User: A phenylalanine on a target helix sits at the centre of this site on Drosophila melanogaster probable trafficking protein particle complex subunit 2. How does an 87-residue minibinder meet it?

Target sequence: MSTYYFVIVGQNDNPIYEKEFSTVNKELRKEDHRHLTQFIAHAALDLVDEHKWKTANMQLKSIDRFNQWFVSAFITASQIRFIIVHDNKNDEGIKNFFNEMYDTYIKNSMNAFYRINTPIKSPMFEKKSEIFGRKYLLS

Starting binder: SNSSSAAGDGGPQLTKAQKKKIRKILRKQLKELLDNPDKKLSKKERKKMKKEIRKLMKKYKPYAKSYYGRLYLAVMQLIIRLVDAKA

Computed backbone of the complex, before any changes:
């Protein structure tokens, strides 16, 4: 059993993409579990932002812990934050997932109609997210 | 796994300072309740804790149409349910 909650947070601390990759959690209502993982991700922003002065992309492994949950992040040079809340060890899978989703994000942002910090509404982005989540997080 | 679409973000917005303050309070309450799964609370303790959380819910209700307001209010409801589970 594993849970991954993925969020991309824009420069103004706004969520621009969210996705949950999970199997089953019997201890909480589904909505409560979702709100808890959302809260954990956004509460970790202060720790993620301690690295905001870097000029290169950076992987941040398990920078925060909350109960059974860990928070891992990938911060871009432009201060877009990719965050995963997870309940098991999968450092290599998370690293690969971040790399693939960053590449997908960059391709999406080269679209003349996409504006930075806005929600990502692309069906192709959603499809890639599902594919890479299955490949690297749930495998 | 399923993706979720965020509803719109509207109405009064929390400042960065307000978000940091409520985040700290809620994180502390959640950690205490979740890190101690076998701990039970008396009826008196549960009523006191729920009264404090409902006071916060009233204070933050004006932000209910914003993304963070909805999230924090939902977490406060979760805390109430976790307190009840400590019976």
């Amino acid at each position: 059993m594993s849970t991954y909650y993925f969020v991309i947070v824009g420069q103004n601390d706004n969520p621009i993409y969210e996705k949950e990759f999970s199997t089953v959690n019997k201890e909480l209502r589904k909505e409560d579990h979702r709100h808890l993982t959302q809260f954990i991700a956004h509460a970790a922003l202060d720790l993620v932002d301690e690295h905001k002065w870097k000029t290169a992309n950076m992987q941040l492994k398990s920078i925060d812990r909350f109960n059974q949950w860990f928070v891992s992040a990938f911060i871009t040079a432009s201060q877009i934050r990719f965050i995963i809340v997870h309940d098991n060890k999968n450092d290599e899978g998370i690293k690969n997932f971040f790399n693939e989703m960053y590449d997908t994000y960059i391709k999406n942002s080269m679209n003349a109609f996409y504006r930075i910090n806005t929600p990502i509404k692309s069906p192709m982005f959603e499809k890639k997210s599902e594919i890479f989540g299955r490949k690297y997080l749930l495998s | 796994s399923n993706s979720s679409s965020a509803a719109g973000d509207g109405g009064p917005q929390l400042t960065k300072a307000q978000k940091k303050k409520i985040r700290k309070i809620l994180r502390k309450q959640l950690k205490e309740l979740l890190d101690n799964p076998d701990k039970k609370l008396s009826k008196k303790e549960r009523k006191k804790m729920k009264k404090e959380i409902r006071k916060l819910m009233k204070k933050y209700k004006p932000y209910a149409k914003s993304y963070y307001g909805r999230l924090y209010l939902a977490v406060m409801q979760l805390i109430i349910r976790l307190v009840d589970a400590k019976a």

Advisor: The structures and binding effects here, however plausible, are computed rather than measured. Binder helices 1 and 3 close around that residue, target Phe39. Helix 1 also reaches the target's Asp46 and Phe66, while helix 3 runs along its Asp32, His35 and His42. Every swap is in the binder, and each candidate builds on the best design so far.

User: If p.Asn2Ser + p.Tyr68Met goes in, is the complex more or less stable?

Advisor: About equally stable in the prediction, so neither stays. In helix 3, methionine still rests against target His42 but loses tyrosine's hydrogen bonds to it and to the target's Asp13 backbone, suggesting those bonds are dispensable. Position 2, in the N-terminal loop, makes no lasting contact either way.

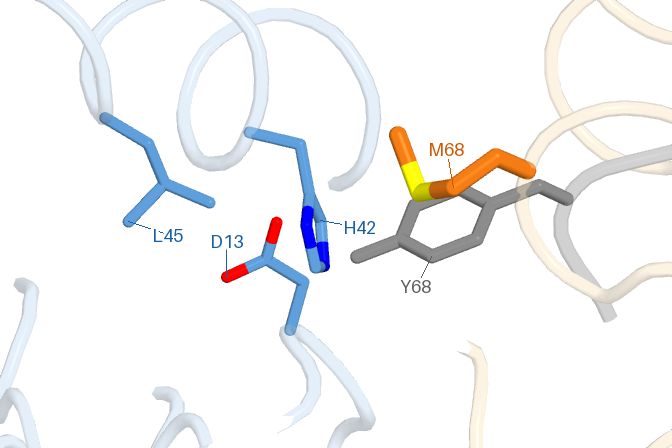
The p.Tyr68Met swap, with the old side chain gray, the new one orange, and target Asp13, His42 and Leu45 blue. Here and below, any dashes link polar atoms that lie close in one sampled model; only those that persist from model to model count as bonds in the text.

User: Does p.Ser1Leu improve, impair or maintain binding?

Advisor: It likely maintains predicted binding, and the starting design stands. The terminal serine's hydrogen bond to the backbone of target Glu20 disappears, and leucine finds no steady partner. That end is probably too mobile to contribute much.

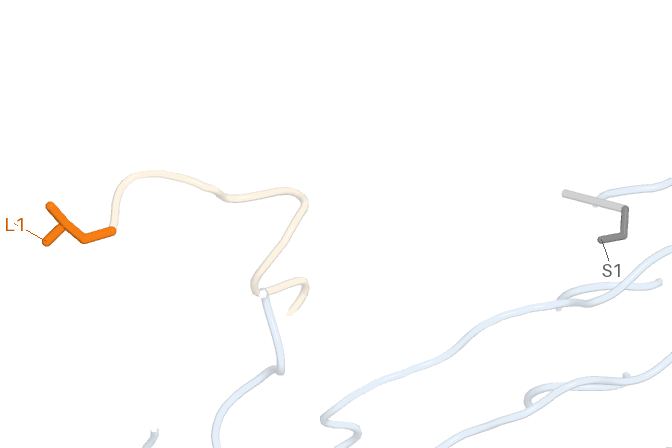
The p.Ser1Leu swap, with the old binder laid onto the new pose.

User: Is p.Asn2Ser + p.Lys31Glu + p.Ala74Ile likely to harm binding?

Advisor: Yes, it is predicted to be harmful, and is dropped. Ser2 only grazes target Arg34. Position 31 in helix 1 still touches target Phe66, and position 74 in helix 3 still touches target His35. However, binder Leu34 lets go of target Asn67, and binder Arg27 leaves target Phe39. The bulkier isoleucine may disturb the fit, though this candidate cannot separate the swaps.

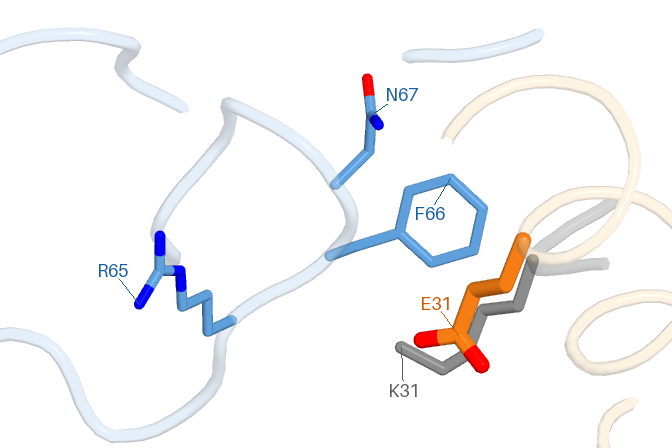
The p.Lys31Glu swap beside target Arg65, Phe66 and Asn67.

User: Does p.Lys31Glu alone give a tighter or looser binder than the best design so far?

Advisor: Slightly tighter, as modelled, and it is carried forward. Glutamate lies against target Phe66 just as lysine does, so the contacts don't explain the gain. The result points to p.Ala74Ile as the likelier cause of the previous loss.

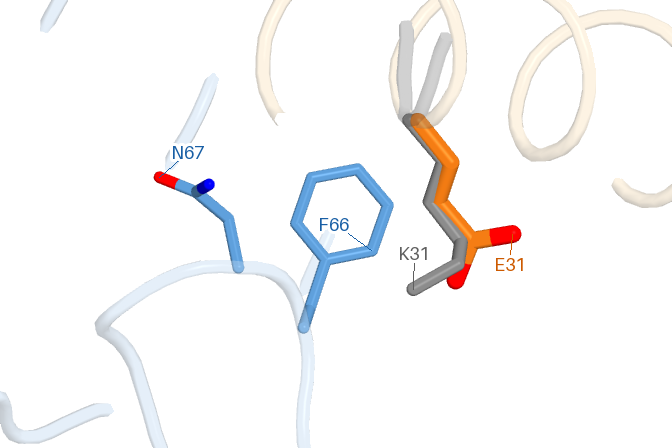
The p.Lys31Glu swap beside target Phe66 and Asn67.

User: With p.Arg27Met + p.Tyr72Ser, does the association become less stable?

Advisor: Yes, the computed association weakens, so both are dropped. In helix 1, Met27 keeps target Phe39 and Phe66 and adds Ile40, but loses arginine's salt bridge to Asp64 and hydrogen bond to the Arg65 backbone. In helix 3, Ser72 hardly reaches target Phe39, which tyrosine covers, and the pose shifts. Removing that ring may be costly, but neither swap is isolated.

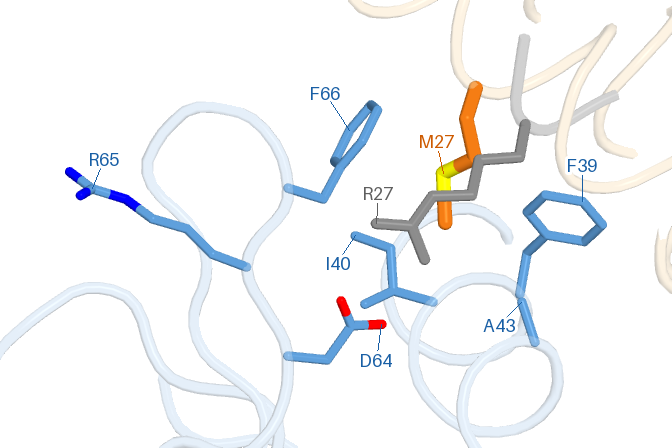
The p.Arg27Met swap among target Phe39, Ile40, Asp64 and Phe66.

User: Would p.Tyr67Gln + p.Arg81Gln make the complex more or less stable?

Advisor: Less stable, by prediction, and neither is kept. Tyr67 lies against target Pro15 and hydrogen-bonds to Glu18, whereas glutamine bonds to the target's Asn12 backbone. At the other end of helix 3, Gln81 gives up the salt bridge to target Asp32. The pose shifts, and either loss could be responsible.

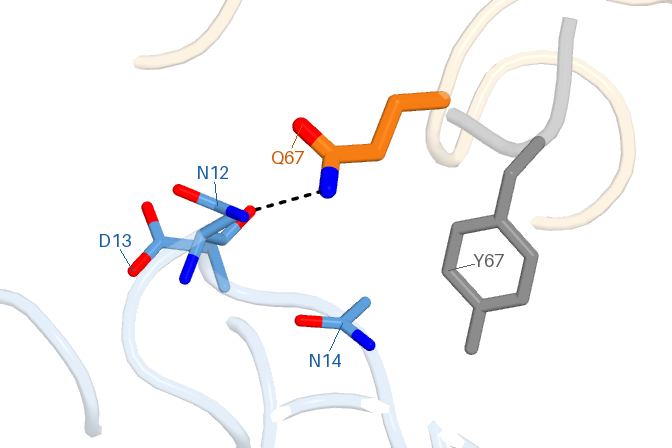
The p.Tyr67Gln swap near target Asn12, Asp13 and Asn14, with the old binder laid onto the new pose.

User: Estimate whether p.Leu34Gln + p.Ala74Gln improves, impairs or maintains binding.

Advisor: It is expected to impair binding, so it is set aside. Leu34 in helix 1 nestles among target Leu36, Phe66 and Asn67, a largely greasy patch that polar glutamine only skims. Gln74 gains a hydrogen bond to target His35, but lost hydrophobic contact at 34, or extra bulk at 74, may outweigh it.

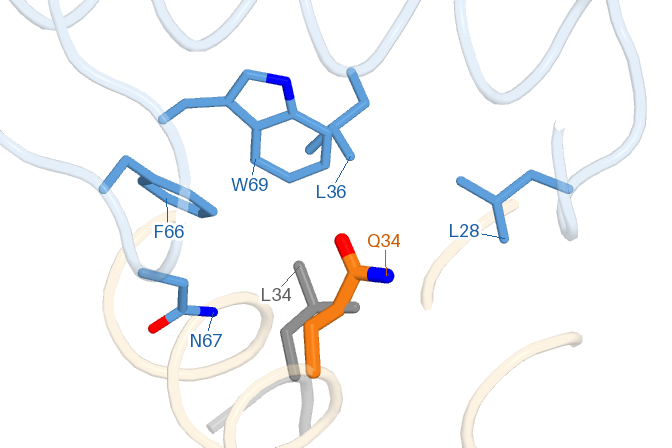
The p.Leu34Gln swap among target Leu28, Leu36, Phe66, Asn67 and Trp69.

User: Is p.Glu52Lys + p.Tyr72Phe likely to be harmful?

Advisor: No, it is predicted to be slightly beneficial, and both swaps stay. Phe72 meets target Phe39 as tyrosine does, so the hydroxyl seems unnecessary. Position 52 in helix 2 has no steady target contact with either charge. The contacts don't reveal which swap helps.

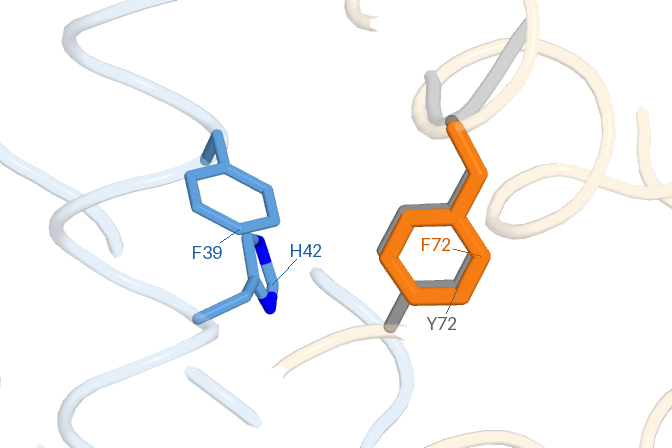
The p.Tyr72Phe swap beside target Phe39 and His42.

User: Does p.Arg27His make the association less stable?

Advisor: No, computed stability is about the same, and Arg27 remains. Histidine keeps contact with target Phe39 and Phe66 without the bonds to Asp64 and Arg65. Covering those rings may matter more, although a new salt bridge from binder Lys20 to target Asp46 could compensate. This casts more suspicion on p.Tyr72Ser in the earlier pair.

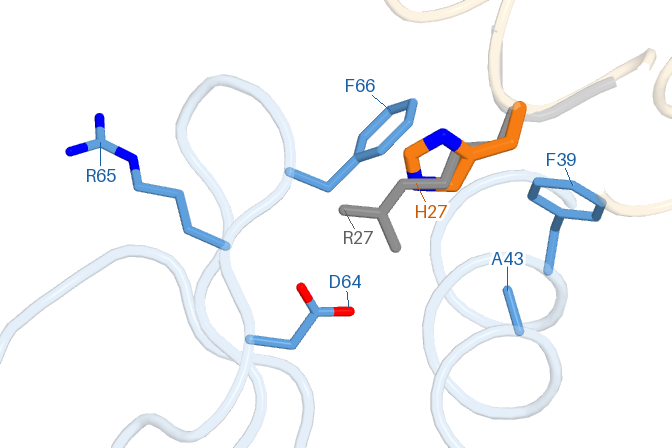
The p.Arg27His swap near target Phe39, Asp64, Arg65 and Phe66.

User: Is the p.Ile22Leu + p.Arg23Phe + p.Met49Ile candidate tighter or looser than the best design so far?

Advisor: Tighter, as modelled, and all three are carried forward. In helix 1, Phe23 gives up arginine's salt bridge to target Asp46, keeps Phe39 and Ala43, and adds His42. An aromatic ring plausibly suits that surface of rings and a methyl group. Binder positions 22 and 49 stay off the target, so Phe23 is the likeliest contributor, though the others could act through the fold.

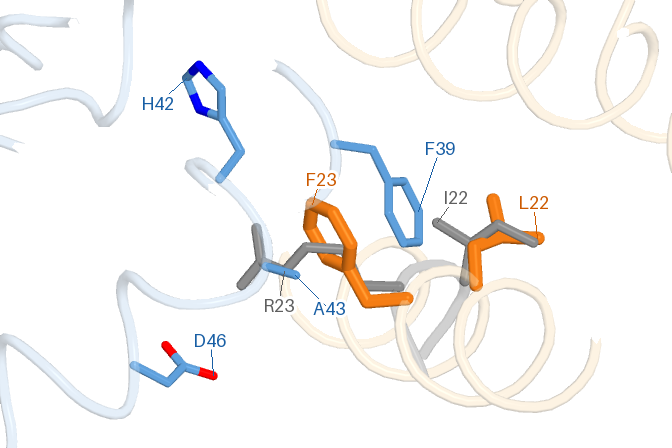
The p.Arg23Phe + p.Ile22Leu swaps with target Phe39, His42, Ala43 and Asp46.

User: If p.Leu34Lys + p.Leu78Tyr goes in, is the complex more or less stable?

Advisor: Less stable in the prediction, so both leucines stay. Lys34 keeps only target Asn67, losing Leu36 and Phe66. In helix 3, Tyr78 keeps target Asp32 but also loses Leu36. Uncovering that hydrophobic patch probably costs more than new salt bridges to target Asp13 repay.

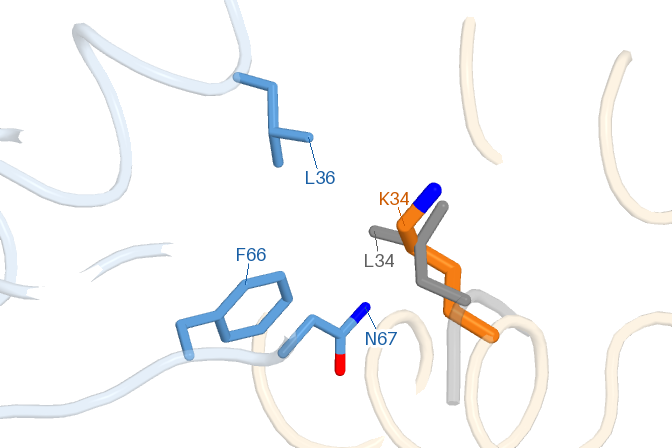
The p.Leu34Lys swap beside target Leu36, Phe66 and Asn67.

User: Should p.Val75Met improve, impair or maintain binding?

Advisor: It is expected to maintain binding, and is not adopted. From helix 3, valine touches target Phe39, while the longer methionine also reaches His35 and Leu36. Binder Leu34 meanwhile loses target Leu36, so the packing may simply be redistributed.

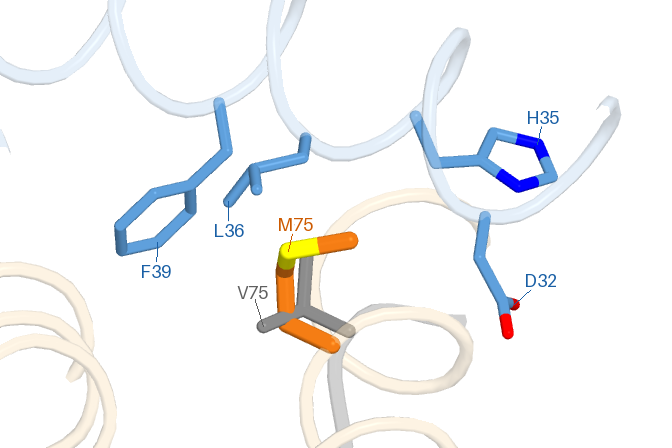
The p.Val75Met swap among target Asp32, His35, Leu36 and Phe39.

User: Is p.Tyr68Thr likely to harm binding?

Advisor: No, it is predicted to be neutral, and Tyr68 stays. Threonine loses tyrosine's hydrogen bonds and packing with target Asp13 and His42. As with methionine here, binder Leu71 picks up His42, which may cushion the loss.

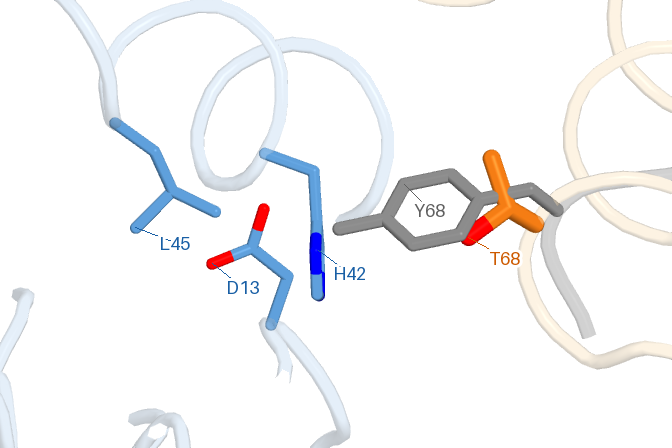
The p.Tyr68Thr swap near target Asp13, His42 and Leu45.

User: Does p.Ser3Val make the association less stable?

Advisor: No, modelled stability is about the same, so the swap is left out. Neither residue holds on to the target, which fits a loose N-terminal loop.

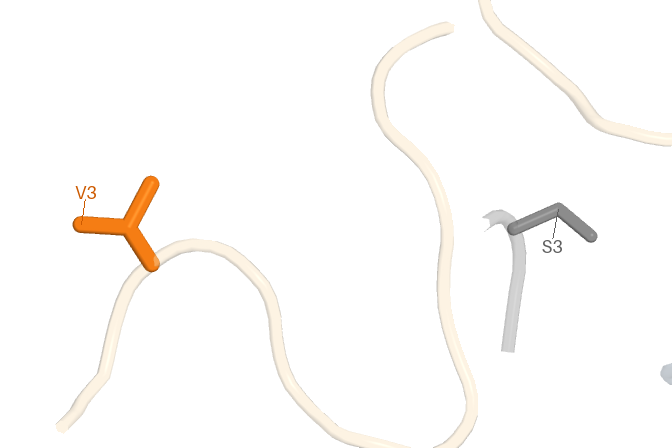
The p.Ser3Val swap, with the old binder laid onto the new pose.

User: Which design comes out best overall?

Advisor: The one carrying p.Ile22Leu + p.Arg23Phe + p.Lys31Glu + p.Met49Ile + p.Glu52Lys + p.Tyr72Phe. It is predicted to be far better than the start, with a confidently modelled interface.

Final binder: SNSSSAAGDGGPQLTKAQKKKLFKILRKQLEELLDNPDKKLSKKERKKIKKKIRKLMKKYKPYAKSYYGRLFLAVMQLIIRLVDAKA

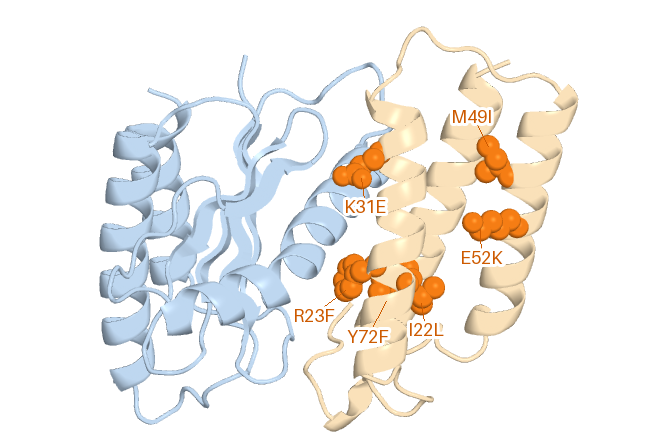
The final complex, with the target pale blue, the binder pale orange, and side chains that differ from the start as orange spheres.

User: What does this target want from a binder?

Advisor: The predictions favor hydrophobic cover around target Phe39, supplied by binder Phe23, Leu26, Leu30, Leu71, Phe72 and Val75. Aromatic rings appear to suit 23 and 72, while 27 accepts arginine or histidine across target Phe39 and Phe66. Glutamate has a slight edge over lysine at 31.

They also favor keeping binder Leu34 and Leu78 over target Leu36, small Ala74 against target His35, Tyr67 by target Pro15, and Arg81 paired with target Asp32. These preferences come from combined swaps, so each is tentative. With the same caution, avoid polar residues at 34, bulk at 74 and a small side chain at 72. Position 68 and the N-terminal loop tolerate the swaps tried, and extra hydrogen bonds or salt bridges seem a poor trade for hydrophobic fit.